# A minibinder for a PfkB domain-containing carbohydrate kinase

The target is a carbohydrate kinase PfkB domain-containing protein from Tylenchomorpha, possibly just one domain of it.

Target sequence: MGKRVLIVGLCCLDVVSYLDNFPVEDSDNRVFDSRICLGGNATNSTIVFNQLSSKCKDINCELFAALPNNNKLVDELIEKSGINIGKSVRRVNSECPLSTVIINKKNGSRTILHYRGNLEEITFEEFYNAFGQEIRDGKLDWIHFEGLN

Starting binder: SKTLDVSFKFDSDNDESLKQWLKLIKALLKLLLGDFEPASMAARRKKLIDKDGKSLETSVRLKKDKNVLEIQETYETDKNGRNRFSMFIKFTRS

Here is the predicted structure of the unmutated complex.
């Protein structure tokens, strides 16, 4: 059958602002463009992998992450991305991690302010309960862990 | 035979997060091989220290019954003090 790929790591929100220069402290700035998207290296890798594999159906890519419960924006972005969040863990009373990203279009620099919040990372017990049997049965071909926040 | 690839990449100065992920990797290795003798991994780590920078590279091959576990890990600190850790594991079972 096809190949099974599991990517384990962070799912967060990126709020991205584009401007010509890094803002001066204590200033009011208008940005040229702004967007809100999914972030985190594991989530980004899953999105790219899903796009690359969609034509041939030979590769099945799944994200395993901790996600906030009842966050409508996160859920809409996940649905829009088309990624398979599979058995990802929902955490009640938890914020979505958030990156504020300032892109200086003049020089291409990126400044990132990351807020982890209270979203607890995936535990071994959660990973084992979700995938231990499939691992013992040889049903996974590749597991990639991204350990970045 | 059947092969499972496992890879891990961490690039941060957050030691606590790295420790949690390493516990998960250790538990995964135990799941794949069961009990094994980790002393051989520690002994090999020492042999691959790079003189030009603050880096460590290890390579270990473990065999138990008809299963083979090949582990390569790289740890380095760049010139700005950032830590980069990667691990690649190939597990082959008969």
């Amino acid at each position: 059958m096809g190949k099974r790929v599991l990517i384990v790591g962070l799912c967060c929100l990126d709020v991205v602002s584009y401007l010509d220069n890094f803002p001066v402290e204590d200033s009011d700035n208008r940005v040229f463009d702004s967007r809100i998207c999914l972030g985190g290296n594991a989530t980004n890798s899953t999105i790219v992998f899903n796009q690359l594999s969609s034509k041939c159906k030979d590769i099945n890519c799944e994200l395993f992450a901790a996600l906030p419960n009842n966050n409508k924006l996160v859920d809409e972005l996940i649905e829009k991305s088309g990624i398979n969040i599979g058995k990802s863990v929902r955490r009640v009373n938890s914020e979505c991690p958030l990156s504020t990203v300032i892109i200086n279009k003049k020089n291409g620099s990126r400044t990132i302010l990351h807020y982890r919040g209270n979203l607890e990372e995936i535990t071994f017990e959660e990973f084992y309960n979700a995938f231990g049997q499939e691992i013992r049965d040889g049903k996974l071909d590749w597991i990639h862990f991204e350990g970045l926040n | 035979s059947k092969t499972l690839d496992v890879s891990f990449k961490f690039d941060s100065d957050n030691d606590e997060s790295l420790k949690q992920w390493l516990k998960l990797i250790k538990a995964l290795l135990k799941l794949l091989l069961g009990d094994f003798e980790p002393a051989s991994m520690a002994a090999r780590r020492k042999k691959l220290i790079d003189k030009d920078g603050k880096s460590l590279e290890t390579s270990v091959r473990l065999k138990k019954d008809k299963n083979v576990l090949e582990i390569q890990e790289t740890y380095e600190t760049d010139k700005n003090g950032r830590n980069r850790f990667s691990m690649f594991i190939k597990f082959t079972r008969s």

All structures and binding changes here come from computer prediction, not from laboratory measurement.

## The first strand and its neighbors

The first mutant combines V6A and R93Q, and it underperforms in silico against its parent, the starting binder. V6, on the binder's first strand, rests against the target's I143 and F145, whereas the smaller alanine only grazes W142 and I143. R93, on the binder's fifth strand, hydrogen bonds to the backbone of target I135, and glutamine finds no lasting partner. Either loss could matter, and the unchanged binder stays on as the parent.

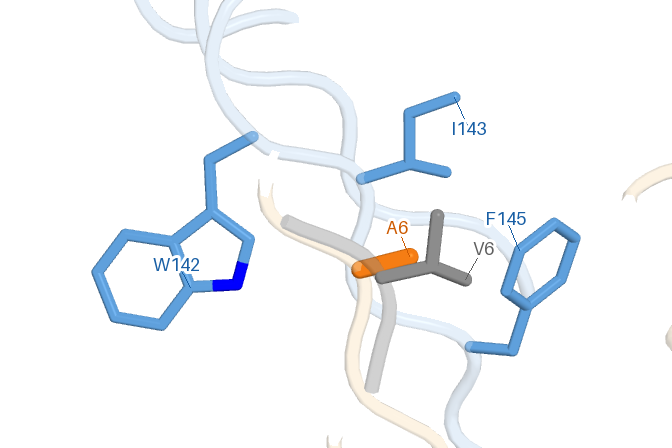
V6A beside target W142, I143 and F145, with the old side chain in gray, the new one in orange and target residues in blue. Dashes in these pictures mark polar contacts in a single prediction; the discussion ignores those that don't recur across predictions.

With K2Y, F8H and L31N, the mutant comes out far behind in the prediction. In the parent, K2 forms a salt bridge with target D141, F8 lies against target F145, and L31, on the binder's first helix, meets target Y128 and I135. The mutant cannot be placed reliably, so its contacts are unknown. Removing a charge pair while making two hydrophobic contacts more polar is a plausible cause.

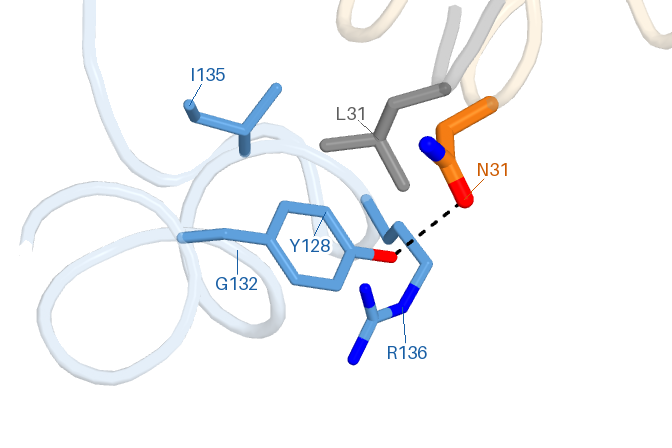
L31N with target Y128, G132, I135 and R136.

The combination of L4F, D11R and L31Y is also computed to be strongly unfavorable. The parent's L4 nestles against the target's L140 through I143, while D11 has no stable contact. Again the model finds no trustworthy arrangement of the complex. Larger rings at two packed positions may disturb the fit, but the charge reversal cannot be excluded.

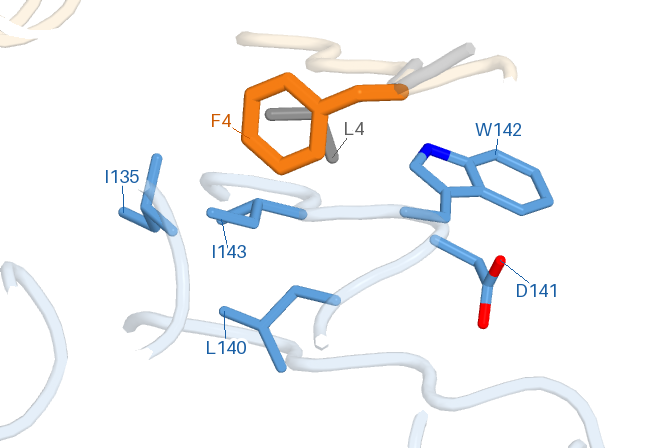
L4F with target I135, L140, D141, W142 and I143.

V6L, K9G and Q20E together come out about level with the parent, which is kept. L6 still meets target I143, though no longer F145, and E20 loses the faint contact that Q20 had with target E121. G9 preserves the backbone hydrogen bonds from K9 to target F145 and G147. Such bonds pair one strand with another without using side chains, which may be why the lysine can go.

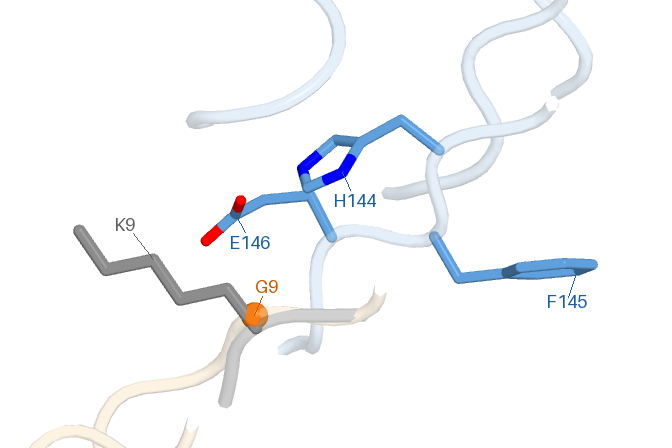
K9G with target H144, F145 and E146.

A mutant carrying D5H, F8Y and K9Q underperforms in silico. Binder positions 5 and 9 keep their backbone bonds, H5 lies against target W142 as D5 did, and Y8 stays on target F145. Binder L28 loses its contact with F145, but the contacts at the mutated positions do not explain the result.

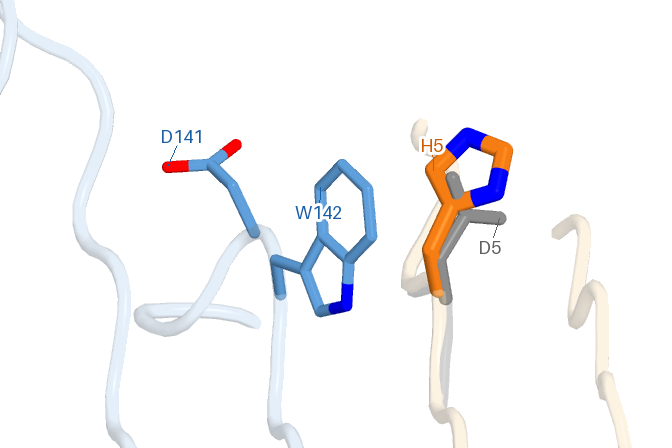
D5H with target D141 and W142.

## The helix face and both ends of the strand

Q20S, I25E and L28R, all on the first helix, are computed to be highly unfavorable as a set. Neither S20 nor E25 holds a contact with the target, and their predecessors had little or none. L28 had packed against the target's I135 and F145, while R28 meets F124 instead. The binder shifts, and its W21 and L24 also leave F145. A charged side chain probably suits this hydrophobic patch poorly, although the mutation is not tested alone.

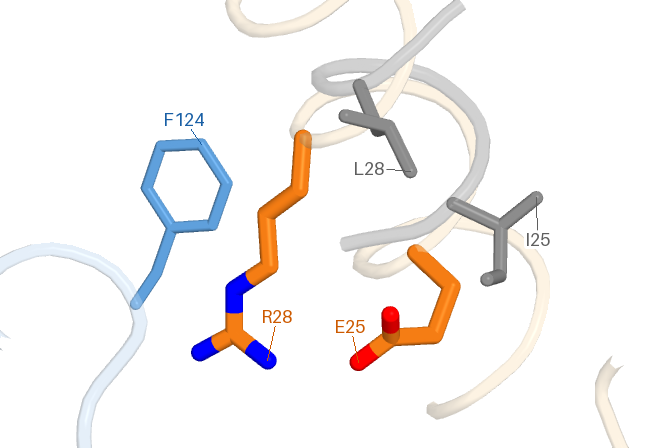
L28R and I25E with target F124, the old binder overlaid on the new pose.

The mutant with L4H, S17R and Q20D falls far behind in the prediction. It puts a polar ring where L4 met the target's L140 and I143. It also replaces S17, which hydrogen bonds to target E121, and adds a negative charge at position 20, near that same glutamate. No dependable binding geometry emerges to tell these effects apart.

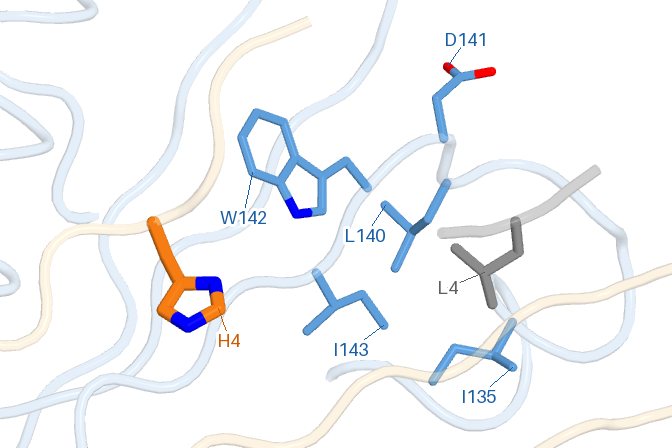
L4H with target I135 and L140 through I143, the mutant overlaid on the parent's pose.

L4M, F10M and R93E are jointly computed to be unfavorable. M4 keeps most of the leucine's partners, trading target W142 for I135, and M10 touches target G147 as F10 did. E93 cannot donate the arginine's hydrogen bond to the I135 backbone, and the salt bridge from binder K2 also disappears. Flexible methionines may hold these sites less snugly than the residues they replace.

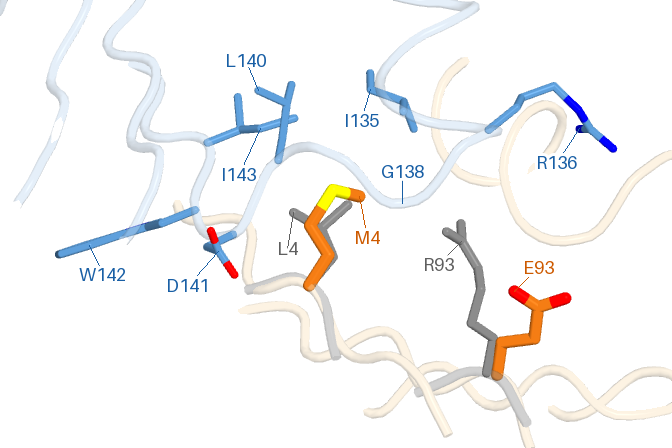
L4M and R93E with target I135, R136, G138 and L140 through I143.

Combining D5G, S17D and L31A makes little difference in silico, and the parent stays. G5 keeps the backbone bonds to target D141 and I143 but no longer covers W142. D17 loses the serine's bond to target E121, and A31 retains target Y128 but not I135. These lost contacts appear dispensable here, perhaps helped by binder L28 settling against the target's F124 and F127.

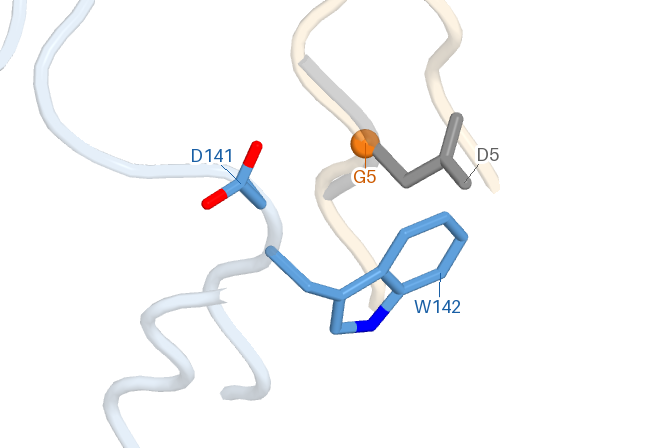
D5G with target D141 and W142.

The pair L4F and F10N underperforms by a wide margin in silico. F4 still contacts the target's L140, D141 and I143, losing only W142, and N10 remains against target G147. So small a change in contacts does not account for the drop. Both mutants containing L4F have fared very poorly, which hints that a ring fits badly there, though each carries other mutations.

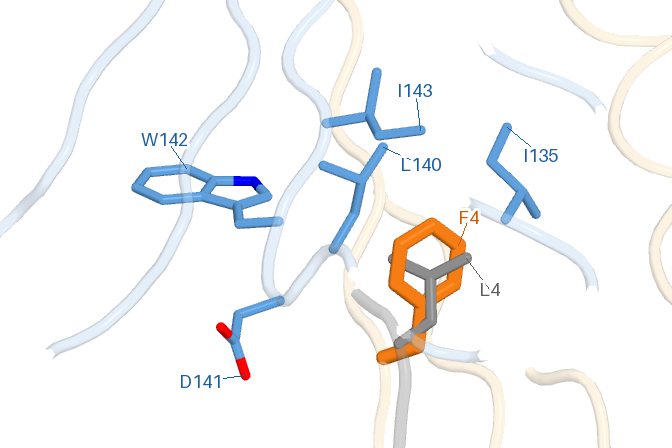
L4F with target I135, L140, D141, W142 and I143.

S7T, L31F and R93I leave the mutant behind in the prediction. T7 retains the serine's hydrogen bonds to target W142 and H144, along with the strand pairing. F31 spreads further than leucine, adding target G132 and R136 to Y128 and I135. However, I93 loses the bond to the I135 backbone, and binder L28 comes away from I135 and F145. A gain at one position may be offset by losses nearby.

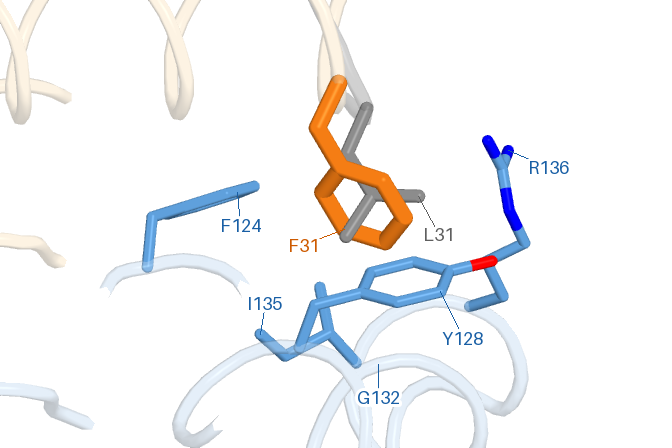
L31F with target F124, Y128, G132, I135 and R136.

## The surface around target F124 and F145

The mutant with K9N and A27D comes out ahead in the prediction and becomes the new parent. N9 keeps the lysine's backbone bonds, adds a hydrogen bond to target E146, and packs against target H144 and L148. D27, on the helix, touches target F124 just as alanine did. The new contacts make N9 the likelier contributor, since a short amide can bond with a neighbor close to the paired backbones. The gain comes despite the loss of the binder's K2 salt bridge.

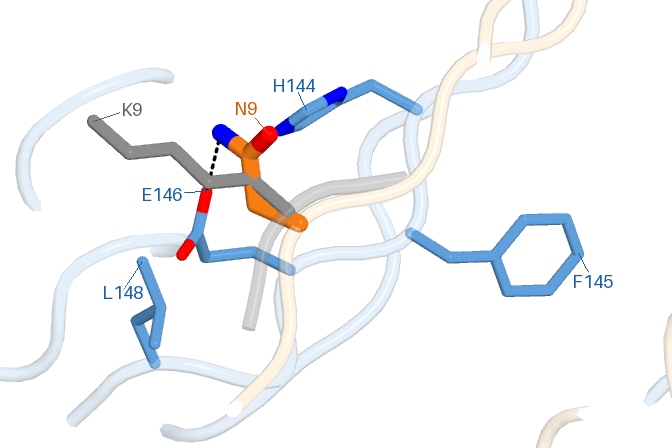
K9N with target H144, F145, E146 and L148.

Next come W21F, L28F and L31F, which together outperform that parent in silico and are carried forward. F21 keeps the tryptophan's contacts with target F145 and G147 and adds E146. Where L28 only brushed the target, F28 packs against its F124, F127, I143 and F145. F31 adds target F124 and G132 to the leucine's Y128, I135 and R136.

Flat, nonpolar rings plausibly fill the space between the binder's helix and this aromatic-rich surface. L31F also appeared in a mutant that fell behind, so any benefit may depend on its companions.

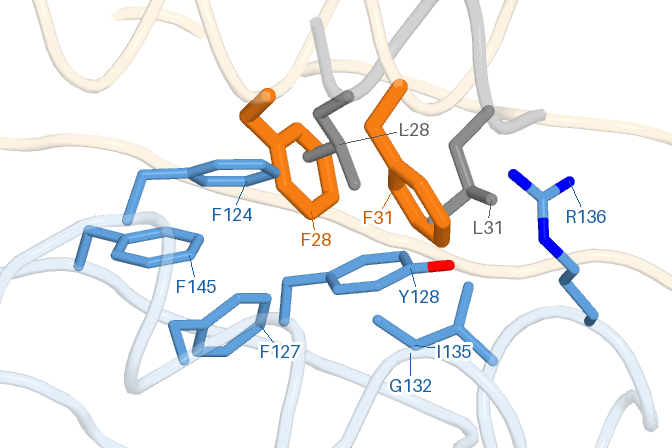
L31F and L28F with target F124, F127, Y128, G132, I135, R136 and F145.

## Along the strand and around the rim

D5Y with D27A is computed to be roughly neutral, so the parent is retained. Y5 keeps the aspartate's backbone bonds and its contact with target W142, and A27 still touches target F124. Undoing A27D at no apparent cost supports the idea that K9N drove the earlier gain, though D5Y could mask a difference.

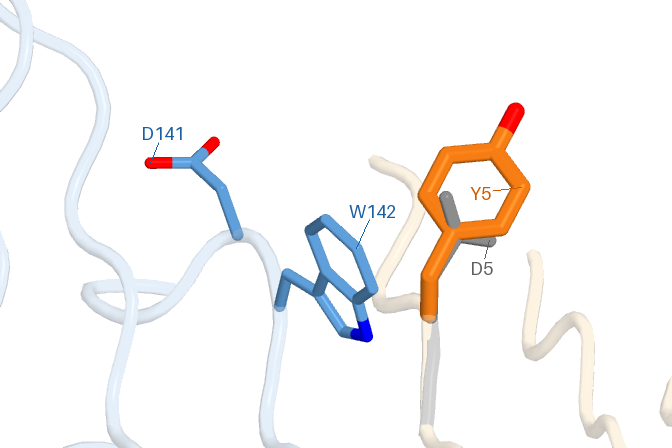
D5Y with target D141 and W142.

D5F, F8I and N9H likewise come out about even and are not adopted. F5 preserves the contacts of D5, and I8 takes over from phenylalanine against target F145. H9 hydrogen bonds to target E146 as N9 does. Histidine and asparagine can both donate a hydrogen to a carboxylate, which may make them interchangeable here.

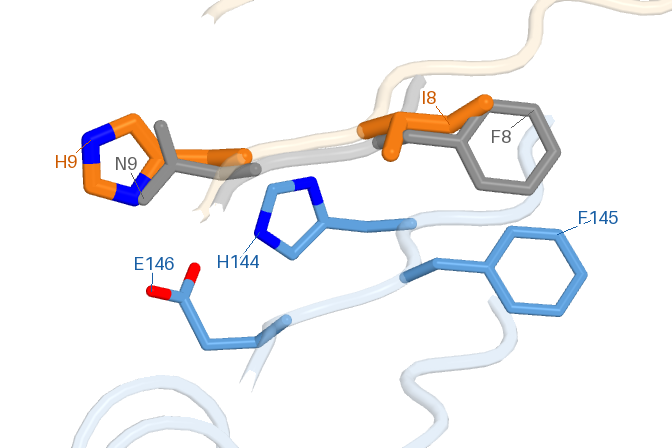
N9H and F8I with target H144, F145 and E146.

The conservative set L4I, L24I and L32M is computed to be unfavorable. I4 keeps target L140 and I143 but loses D141, while I24 keeps target F145 but loses F124. M32 merely skims target I135, as L32 did, and binder R93 loses its hydrogen bond. Isoleucine branches closer to the backbone than leucine does, so shape may matter at these sites as well as hydrophobicity.

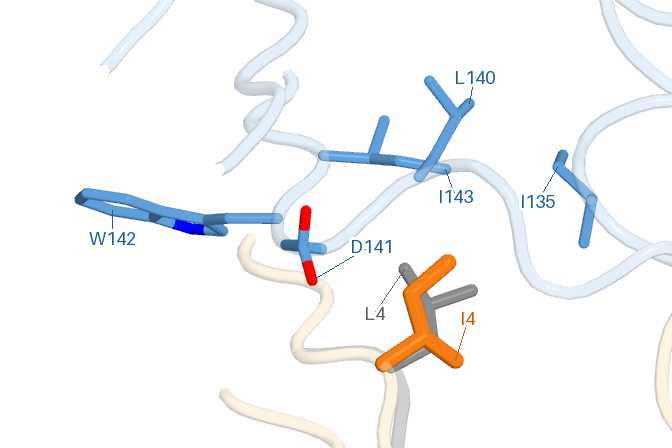
L4I with target I135, L140, D141, W142 and I143.

With F10A and F36Y, the mutant underperforms in silico. F10 lightly touches the target's G147 and L148, and alanine only G147. Position 36, in a binder loop, has no lasting contact with either side chain. Elsewhere, binder N9 stops packing against target E146, and binder F28 leaves target I143. The direct losses are small, so F10 or F36 may help by supporting the binder's own structure.

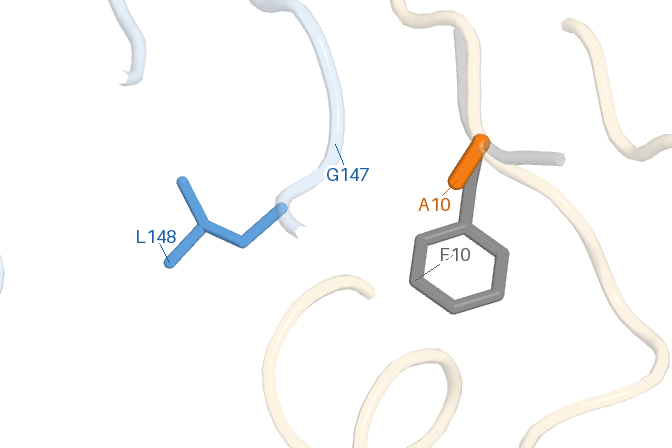
F10A with target G147 and L148.

N83Y and R93V, both on the fifth strand, leave the prediction essentially unchanged, and the parent stands. Position 83 makes no stable target contact before or after, and V93 gives up the hydrogen bond to the backbone of target I135. That bond seems optional in this parent, which cautions against blaming position 93 for the earlier setbacks.

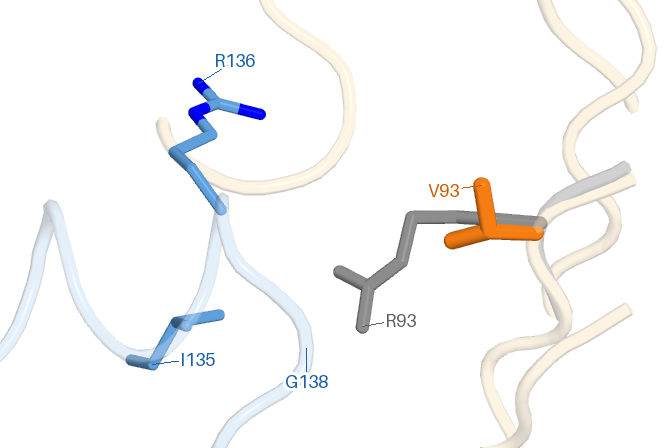
R93V with target I135, R136 and G138.

## The interface as a whole

The best design overall carries K9N, W21F, A27D, L28F and L31F. It outperforms the starting binder in silico, and its interface is modelled with confidence.

Final binder: SKTLDVSFNFDSDNDESLKQFLKLIKDFLKFLLGDFEPASMAARRKKLIDKDGKSLETSVRLKKDKNVLEIQETYETDKNGRNRFSMFIKFTRS

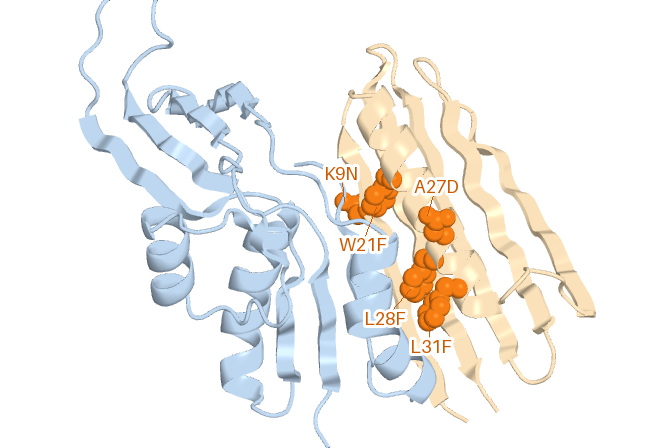
The final complex, with the target in pale blue, the binder in pale orange and the side chains that differ from the start as orange spheres.

The predictions favor a binder strand that pairs, through the backbone of positions 5, 7 and 9, with the target's D141 to G147. Position 5 accepts varied side chains, while S7 adds hydrogen bonds to target W142 and H144. Position 9 does best with a donor that reaches target E146, either asparagine or histidine. Nonpolar residues at 6 and 8 cover target F145. L4 and F10 are worth keeping, since every mutant that replaces either falls behind.

On the helix, the predictions favor F21, L24, F28 and F31, a hydrophobic face spanning the target's F124, F127, Y128, I135 and F145. Position 27 takes alanine or aspartate, and the polar contacts of binder K2, S17 and R93 appear dispensable.

Because mutations were always combined, the warnings are inferences. The predictions argue against rings at position 4, a charge at 28, asparagine or tyrosine at 31, and swapping leucine for isoleucine at 4 and 24.